The starting design is an 80-residue helical minibinder that rests its second and fifth helices against the target, a protein called Pathogenicity locus (possibly just one domain of it). All the structures and binding changes described here are computed rather than measured.

Target: MNSEKEILKSLQVIPGIGKSIAGDLYFLGIRSVSDLKNKNPQLLYDKMTHLTGVQHDRCLLYVFRCAVYFASTIKHEKKKLDWWYWKD

Starting design: MSPEERARRLAERYPELRTPVRILLDLVEDDEEAAEALEEAIRYLAEGRDAAEFIEALKSPRARRIARMRVRIYRELRSQ

Folding the sequences together gives this model.
Amino acid sequence: MNSEKEILKSLQVIPGIGKSIAGDLYFLGIRSVSDLKNKNPQLLYDKMTHLTGVQHDRCLLYVFRCAVYFASTIKHEKKKLDWWYWKD
Amino acid sequence: MSPEERARRLAERYPELRTPVRILLDLVEDDEEAAEALEEAIRYLAEGRDAAEFIEALKSPRARRIARMRVRIYRELRSQ
Repeated sequence: MNSEKEILKSLQVIPGIGKSIAGDLYFLGIRSVSDLKNKNPQLLYDKMTHLTGVQHDRCLLYVFRCAVYFASTIKHEKKKLDWWYWKD
Repeated sequence: MSPEERARRLAERYPELRTPVRILLDLVEDDEEAAEALEEAIRYLAEGRDAAEFIEALKSPRARRIARMRVRIYRELRSQ
């Protein structure tokens, strides 16, 4: 099984996911891009608030929506890989 | 100043932009000039100013690209 360093690097292939947000995903228990397949982005976001005890800015939810789309779709529309597409 | 410290200061001043700051500083972590340009553009946008003239004056193509992306993101969020 891959080390934490290798897992964090693998998550960074996701649009909008650099070192910082890959750490968030790791904190949430995500260990691969495929782990995001069909996950609920709202639940990931809510879990961040619950586990950290602080409210996160809403852009984190948009990033999680984009990440789940990326992991759940074989062919990607270019505009949907921009995390800000997922704002409400 | 380190990228982490820059992110912390910007997130304290503009907490609604914490995630965008984290994303953009990760993109420029090896490039101090681009990080400084990004921080300045974020200040402009957060203060409600039009940063377009500032962005076009930046000499580095990388800094311009990053600043334009940040302006676009900020405008999208504010249009809510």

On the binder's helix 2, T19, P20 and I23 cover a nonpolar patch formed by target I21, C59, L60 and W83, while R22 and D26 make polar contacts around target K19, S20 and D24. On helix 5, M69, R72 and I73 lie against target W84, E76 pairs with target K87, and L77 meets target C59 and Y62. Each trial makes replacements in the working design, meaning the best binder so far.

Trial 1 makes the replacements L17->Y/R22->V/E29->Y, and predicted binding is greatly reduced. R22 normally hydrogen-bonds to target S20 and forms a salt bridge with target D24, while E29 pairs with target K19 and L17 only grazes the surface. Valine and tyrosine cannot supply those charges, which may be why no reliable bound arrangement emerges.

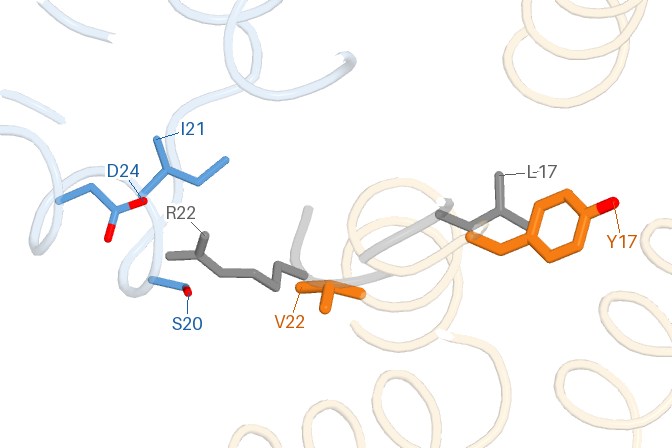
R22->V and L17->Y are overlaid on the earlier pose, with old side chains gray, new ones orange, and target S20, I21 and D24 blue. Only one of the repeated predictions is pictured each time, with dashes for its possible hydrogen bonds; the text goes by what most predictions agree on, which may be fewer bonds.

In trial 2, D26->S/E29->D sharply reduces predicted binding. D26 accepts hydrogen bonds from the backbone of target K19 and S20, a job well suited to a carboxylate. Serine is shorter and neutral, and aspartate at 29 has less reach toward target K19. Either could contribute to the variant's uncertain placement.

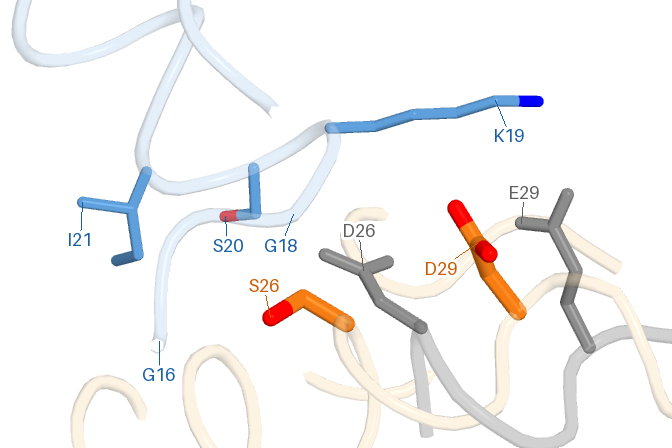
D26->S and E29->D appear beside target G18, K19 and S20.

With T19->L/E76->Q in trial 3, predicted binding is strongly reduced, and no convincing complex forms. T19 hydrogen-bonds to target D57 while nestling against C59 and L60. Leucine brings more bulk and no hydroxyl, and glutamine at 76 lacks the charge that pairs with target K87, so both are plausible causes.

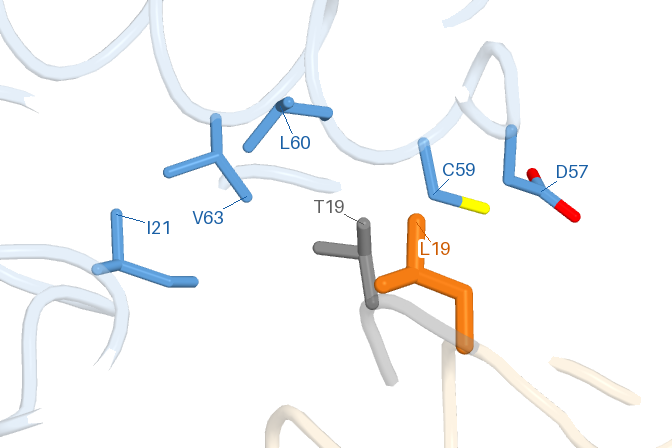
T19->L is shown among target D57, C59 and L60.

Trial 4 introduces M69->A/I73->T, and predicted binding is improved. M69 and I73 both lean on target W84, with I73 also reaching W83, whereas their smaller successors make no lasting target contact. Binder L77 also leaves target C59 and Y62, and E76 loses its backbone hydrogen bond to target K87. These losses do not explain the gain. Both replacements enter the working design.

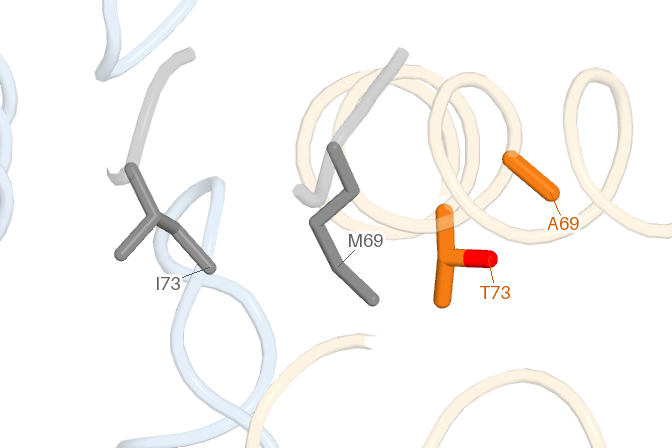
M69->A and I73->T are shown with the old binder overlaid on the new pose.

Trial 5 tests D26->Y alone, and predicted binding is greatly reduced. A large aromatic ring replaces the compact carboxylate that holds the backbone of target K19 and S20. The binder can no longer be placed reliably, probably because tyrosine cannot reproduce that close polar fit.

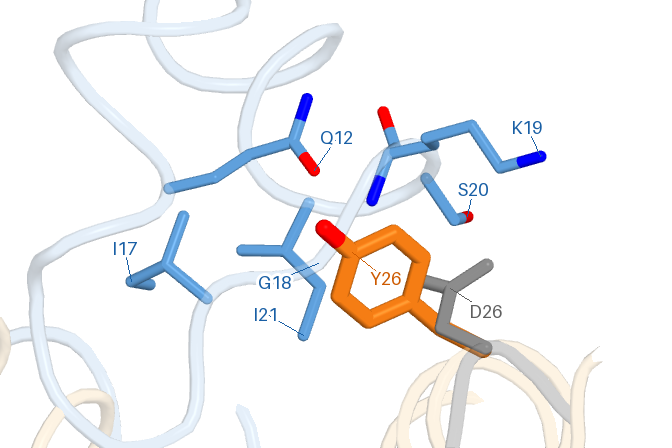
D26->Y is overlaid on the earlier pose near target G18, K19 and S20.

For L17->K/I23->W in trial 6, predicted binding is again much reduced, with no dependable pose. L17 merely brushes target D57, but I23 fits against target G16, I21 and W83. Tryptophan may be too large for that space, although the added lysine could also matter.

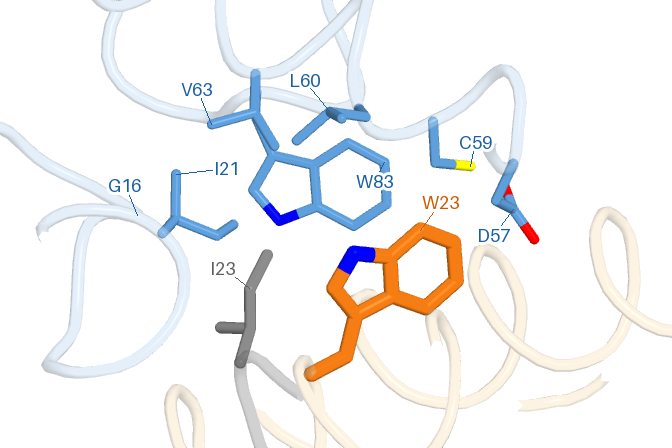
I23->W appears with target G16, I21, L60 and W83.

Trial 7 combines P15->H/I23->K/R70->S, which heavily reduces predicted binding and leaves the complex uncertain. P15 and R70 only skim the target beforehand. The likeliest problem is a charged lysine in the nonpolar site that I23 fills, but its effect is not isolated.

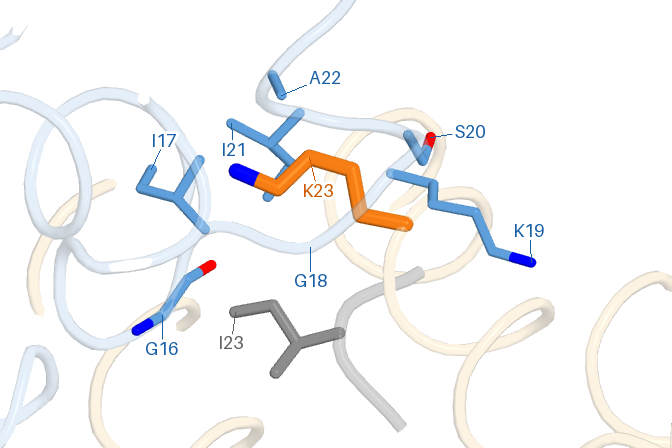
I23->K is laid onto the earlier pose beside target G16, I17 and I21.

Trial 8 brings T19->I/A52->F/Y74->V, and predicted binding is sharply reduced, without a credible docked structure. Isoleucine branches like threonine but has no hydroxyl to offer target D57. Valine removes the ring that Y74 now rests on target V13 and F70, while A52 has no stable contact to lose. Together with trial 3, this suggests that T19 matters, without proving it.

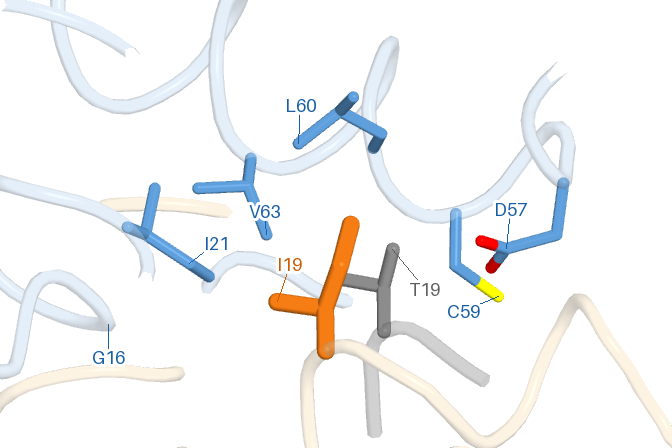
T19->I is laid onto the earlier pose among target D57, C59 and L60.

In trial 9, P15->L/I23->P/D26->E leaves predicted binding greatly reduced and the pose unresolved. P15 is peripheral, but proline at 23 replaces a packing side chain and may distort helix 2. Glutamate keeps the charge of D26, yet its extra carbon could misalign the hydrogen bonds to the target backbone.

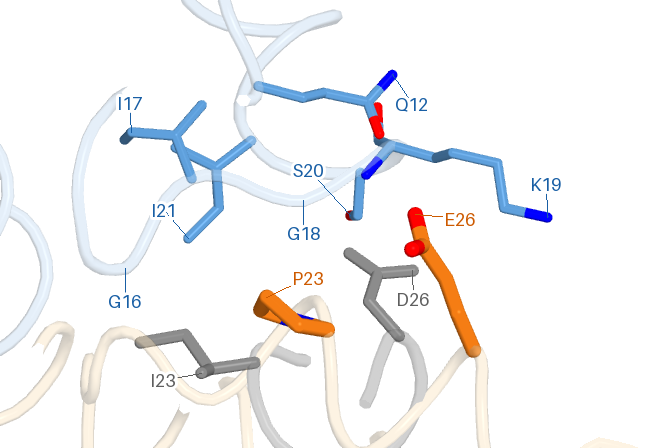
D26->E and I23->P are superimposed on the earlier pose near target K19, S20 and I21.

The single replacement D26->P in trial 10 strongly reduces predicted binding, and no trustworthy pose results. Proline's side chain cannot hydrogen-bond to the backbone of target K19 and S20, and it may also strain the helix.

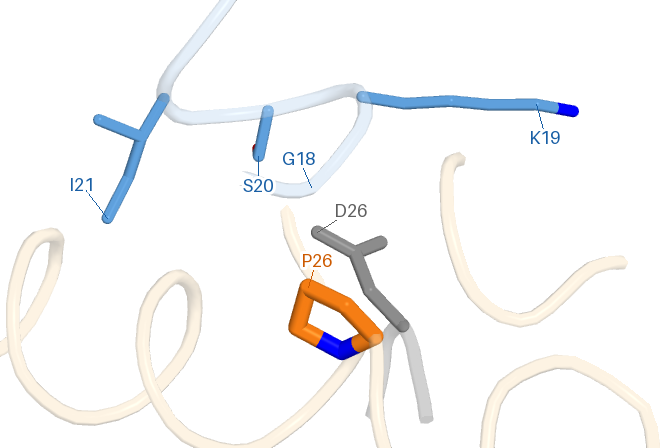
D26->P sits beside target G18, K19, S20 and I21.

Trial 11 makes Y74->I, and predicted binding is essentially unchanged. The tyrosine touches target V13 and F70, while isoleucine makes no consistent contact, so that packing appears to contribute little. The working design keeps Y74.

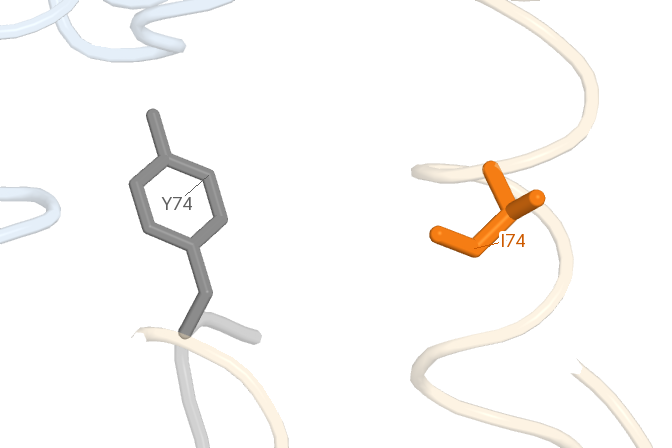
Y74->I is shown with the old binder superimposed on the new pose.

With R62->E in trial 12, predicted binding is improved. Neither side chain at this helix 5 position holds on to the target, but the pose shifts and binder A52 comes to rest on target W84. The charge reversal may act indirectly, through overall electrostatics or helix placement. E62 is carried forward.

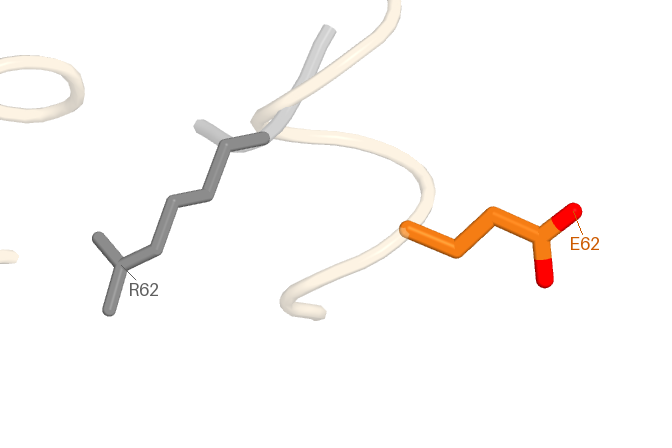
R62->E is shown with the old binder laid onto the new pose.

Trial 13 tries E16->F, and predicted binding is greatly reduced. Both versions of this loop residue only graze target D57 and C59. The binder shifts, however, and its A52 and I55 lose contact with target W84. Exchanging a charge for an aromatic ring at the rim seems to disturb packing elsewhere.

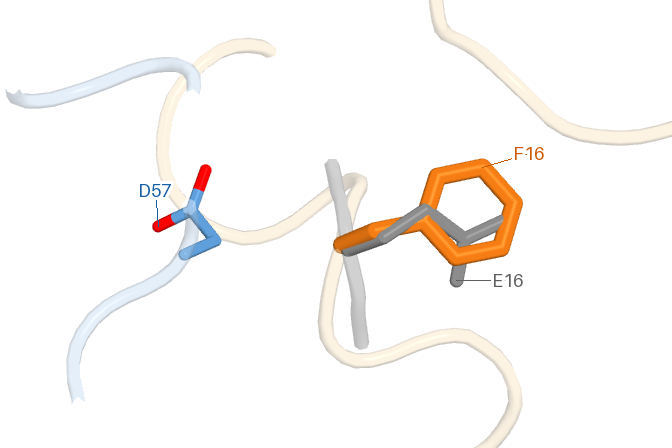
E16->F appears next to target D57.

In trial 14, L24->F/L45->V reduces predicted binding. L45 on helix 3 reaches target W83 and the shorter valine does not, while position 24 has no regular contact either way. The pose moves, bringing binder K59 onto target W84 as A52 leaves it. Lost packing may be responsible, though phenylalanine could also alter the binder's own fold.

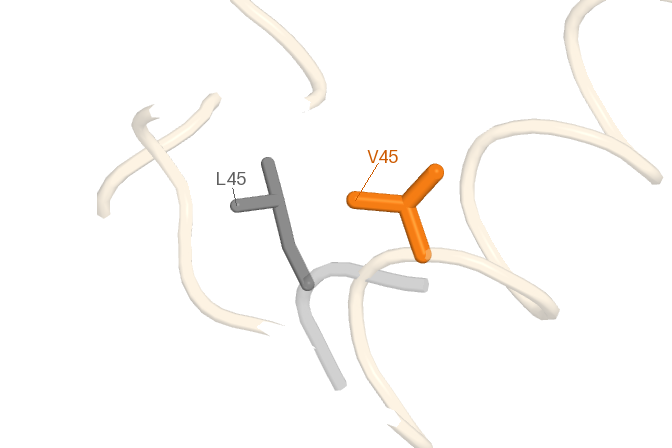
L45->V is shown with the old binder aligned to the new pose.

Trial 15 makes R6->V/L27->E/R70->L, and predicted binding is greatly improved. None of these positions steadily touches the target just before or after the change. Instead, target W84 trades binder A52 and I55 for R65 and I66, and R65 gains a salt bridge to target D82. The replacements may help seat helix 5, though none can take individual credit. All three join the working design.

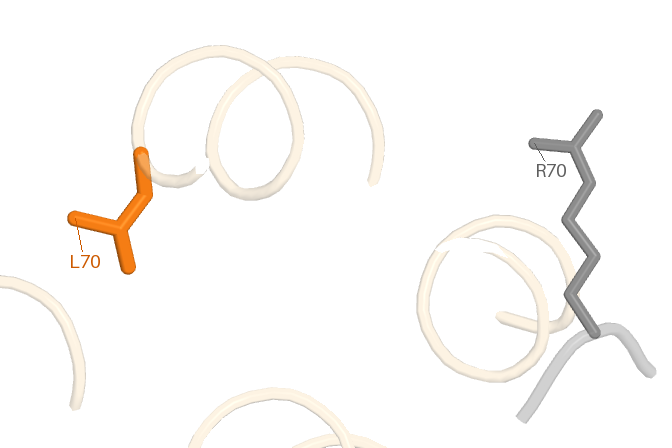
R70->L is shown with the old binder placed on the new pose.

After R18->P/E76->N in trial 16, predicted binding is sharply reduced. Neutral, shorter asparagine loses the salt bridge to target K87 and scarcely reaches it. Position 18 stays marginal, but proline could alter the backbone of helix 2. Binder R65 and I66 also lose their hold around target D82 and W84, and a new salt bridge from binder E4 to target K19 does not compensate.

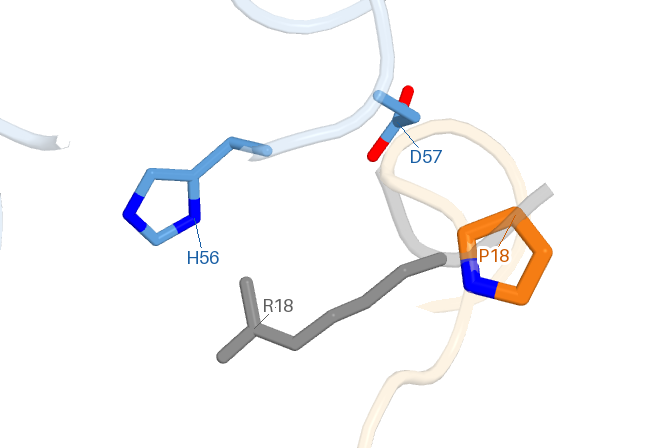
R18->P appears beside target H56 and D57.

Trial 17 tests D26->R, which greatly reduces predicted binding. Arginine lies against target I17 and G18 but loses the hydrogen bonds to the K19 and S20 backbone, as expected when a donor replaces an acceptor. Binder A69 gains contact with target W83, while L77 loses the packing on target C59 and Y62 that it has by now regained.

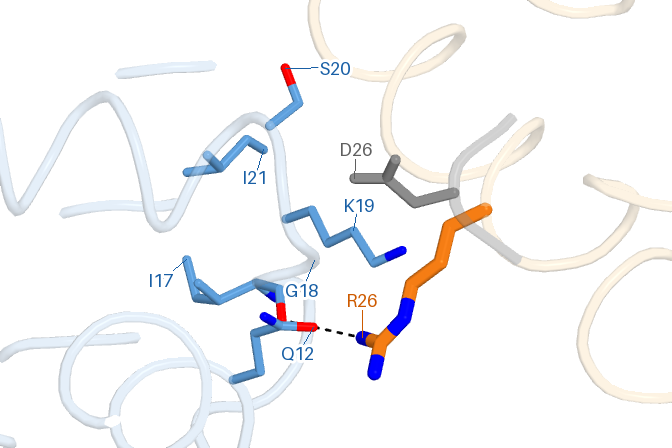
D26->R is shown with target I17, G18, K19 and S20.

With R22->Y/T73->W in trial 18, predicted binding is strongly reduced. Tyrosine still touches target S20 but gives up arginine's hydrogen bonds there and its salt bridge to target D24. Tryptophan reaches target W83 and W84, yet binder R65 and I66 lose their contacts in that area. The cost could come from the missing polar bonds, a displaced helix 5, or both.

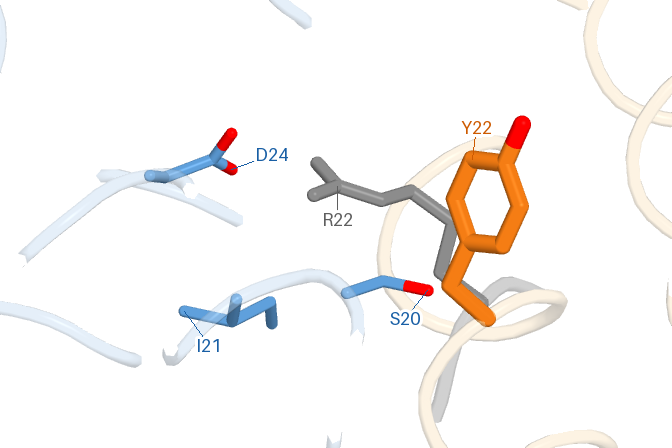
R22->Y appears with target S20, I21 and D24.

The best design overall comes from trial 15. It carries R6->V/L27->E/R62->E/M69->A/R70->L/I73->T, and its predicted binding is greatly improved over the start, with a confidently modelled interface.

Final design: MSPEEVARRLAERYPELRTPVRILLDEVEDDEEAAEALEEAIRYLAEGRDAAEFIEALKSPEARRIARALVRTYRELRSQ

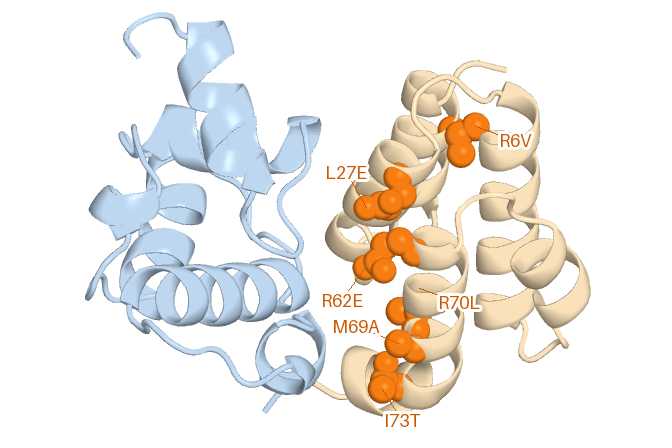
The whole final complex shows the target in pale blue and the binder in pale orange, with side chains that differ from the start as orange spheres.

For this target, the predictions favor keeping the binding face of helix 2 intact. The clearest preference is aspartate at binder position 26, a short acceptor for the backbone of target K19 and S20. Evidence from combined replacements also supports threonine at 19 for target D57, arginine at 22 for target S20 and D24, and a medium-sized nonpolar residue at 23 for target I21 and W83. Binder P20, never varied, adds packing on target C59 and W83.

On helix 5, the favored arrangement puts R65, I66 and A69 against target W84, pairs R65 with target D82 and E76 with target K87, and sets L77 against target C59 and Y62. The terminal Q80 hydrogen-bonds to that same tyrosine. The predictions argue against prolines in helix 2, bulk or charge at 23, phenylalanine at 16, and removing the charges at 22 or 76, although most of these are tested only in combination. The predicted gains come from smaller side chains at 69 and 73 together, and from replacements outside the direct contacts that appear to change how the binder settles onto the target.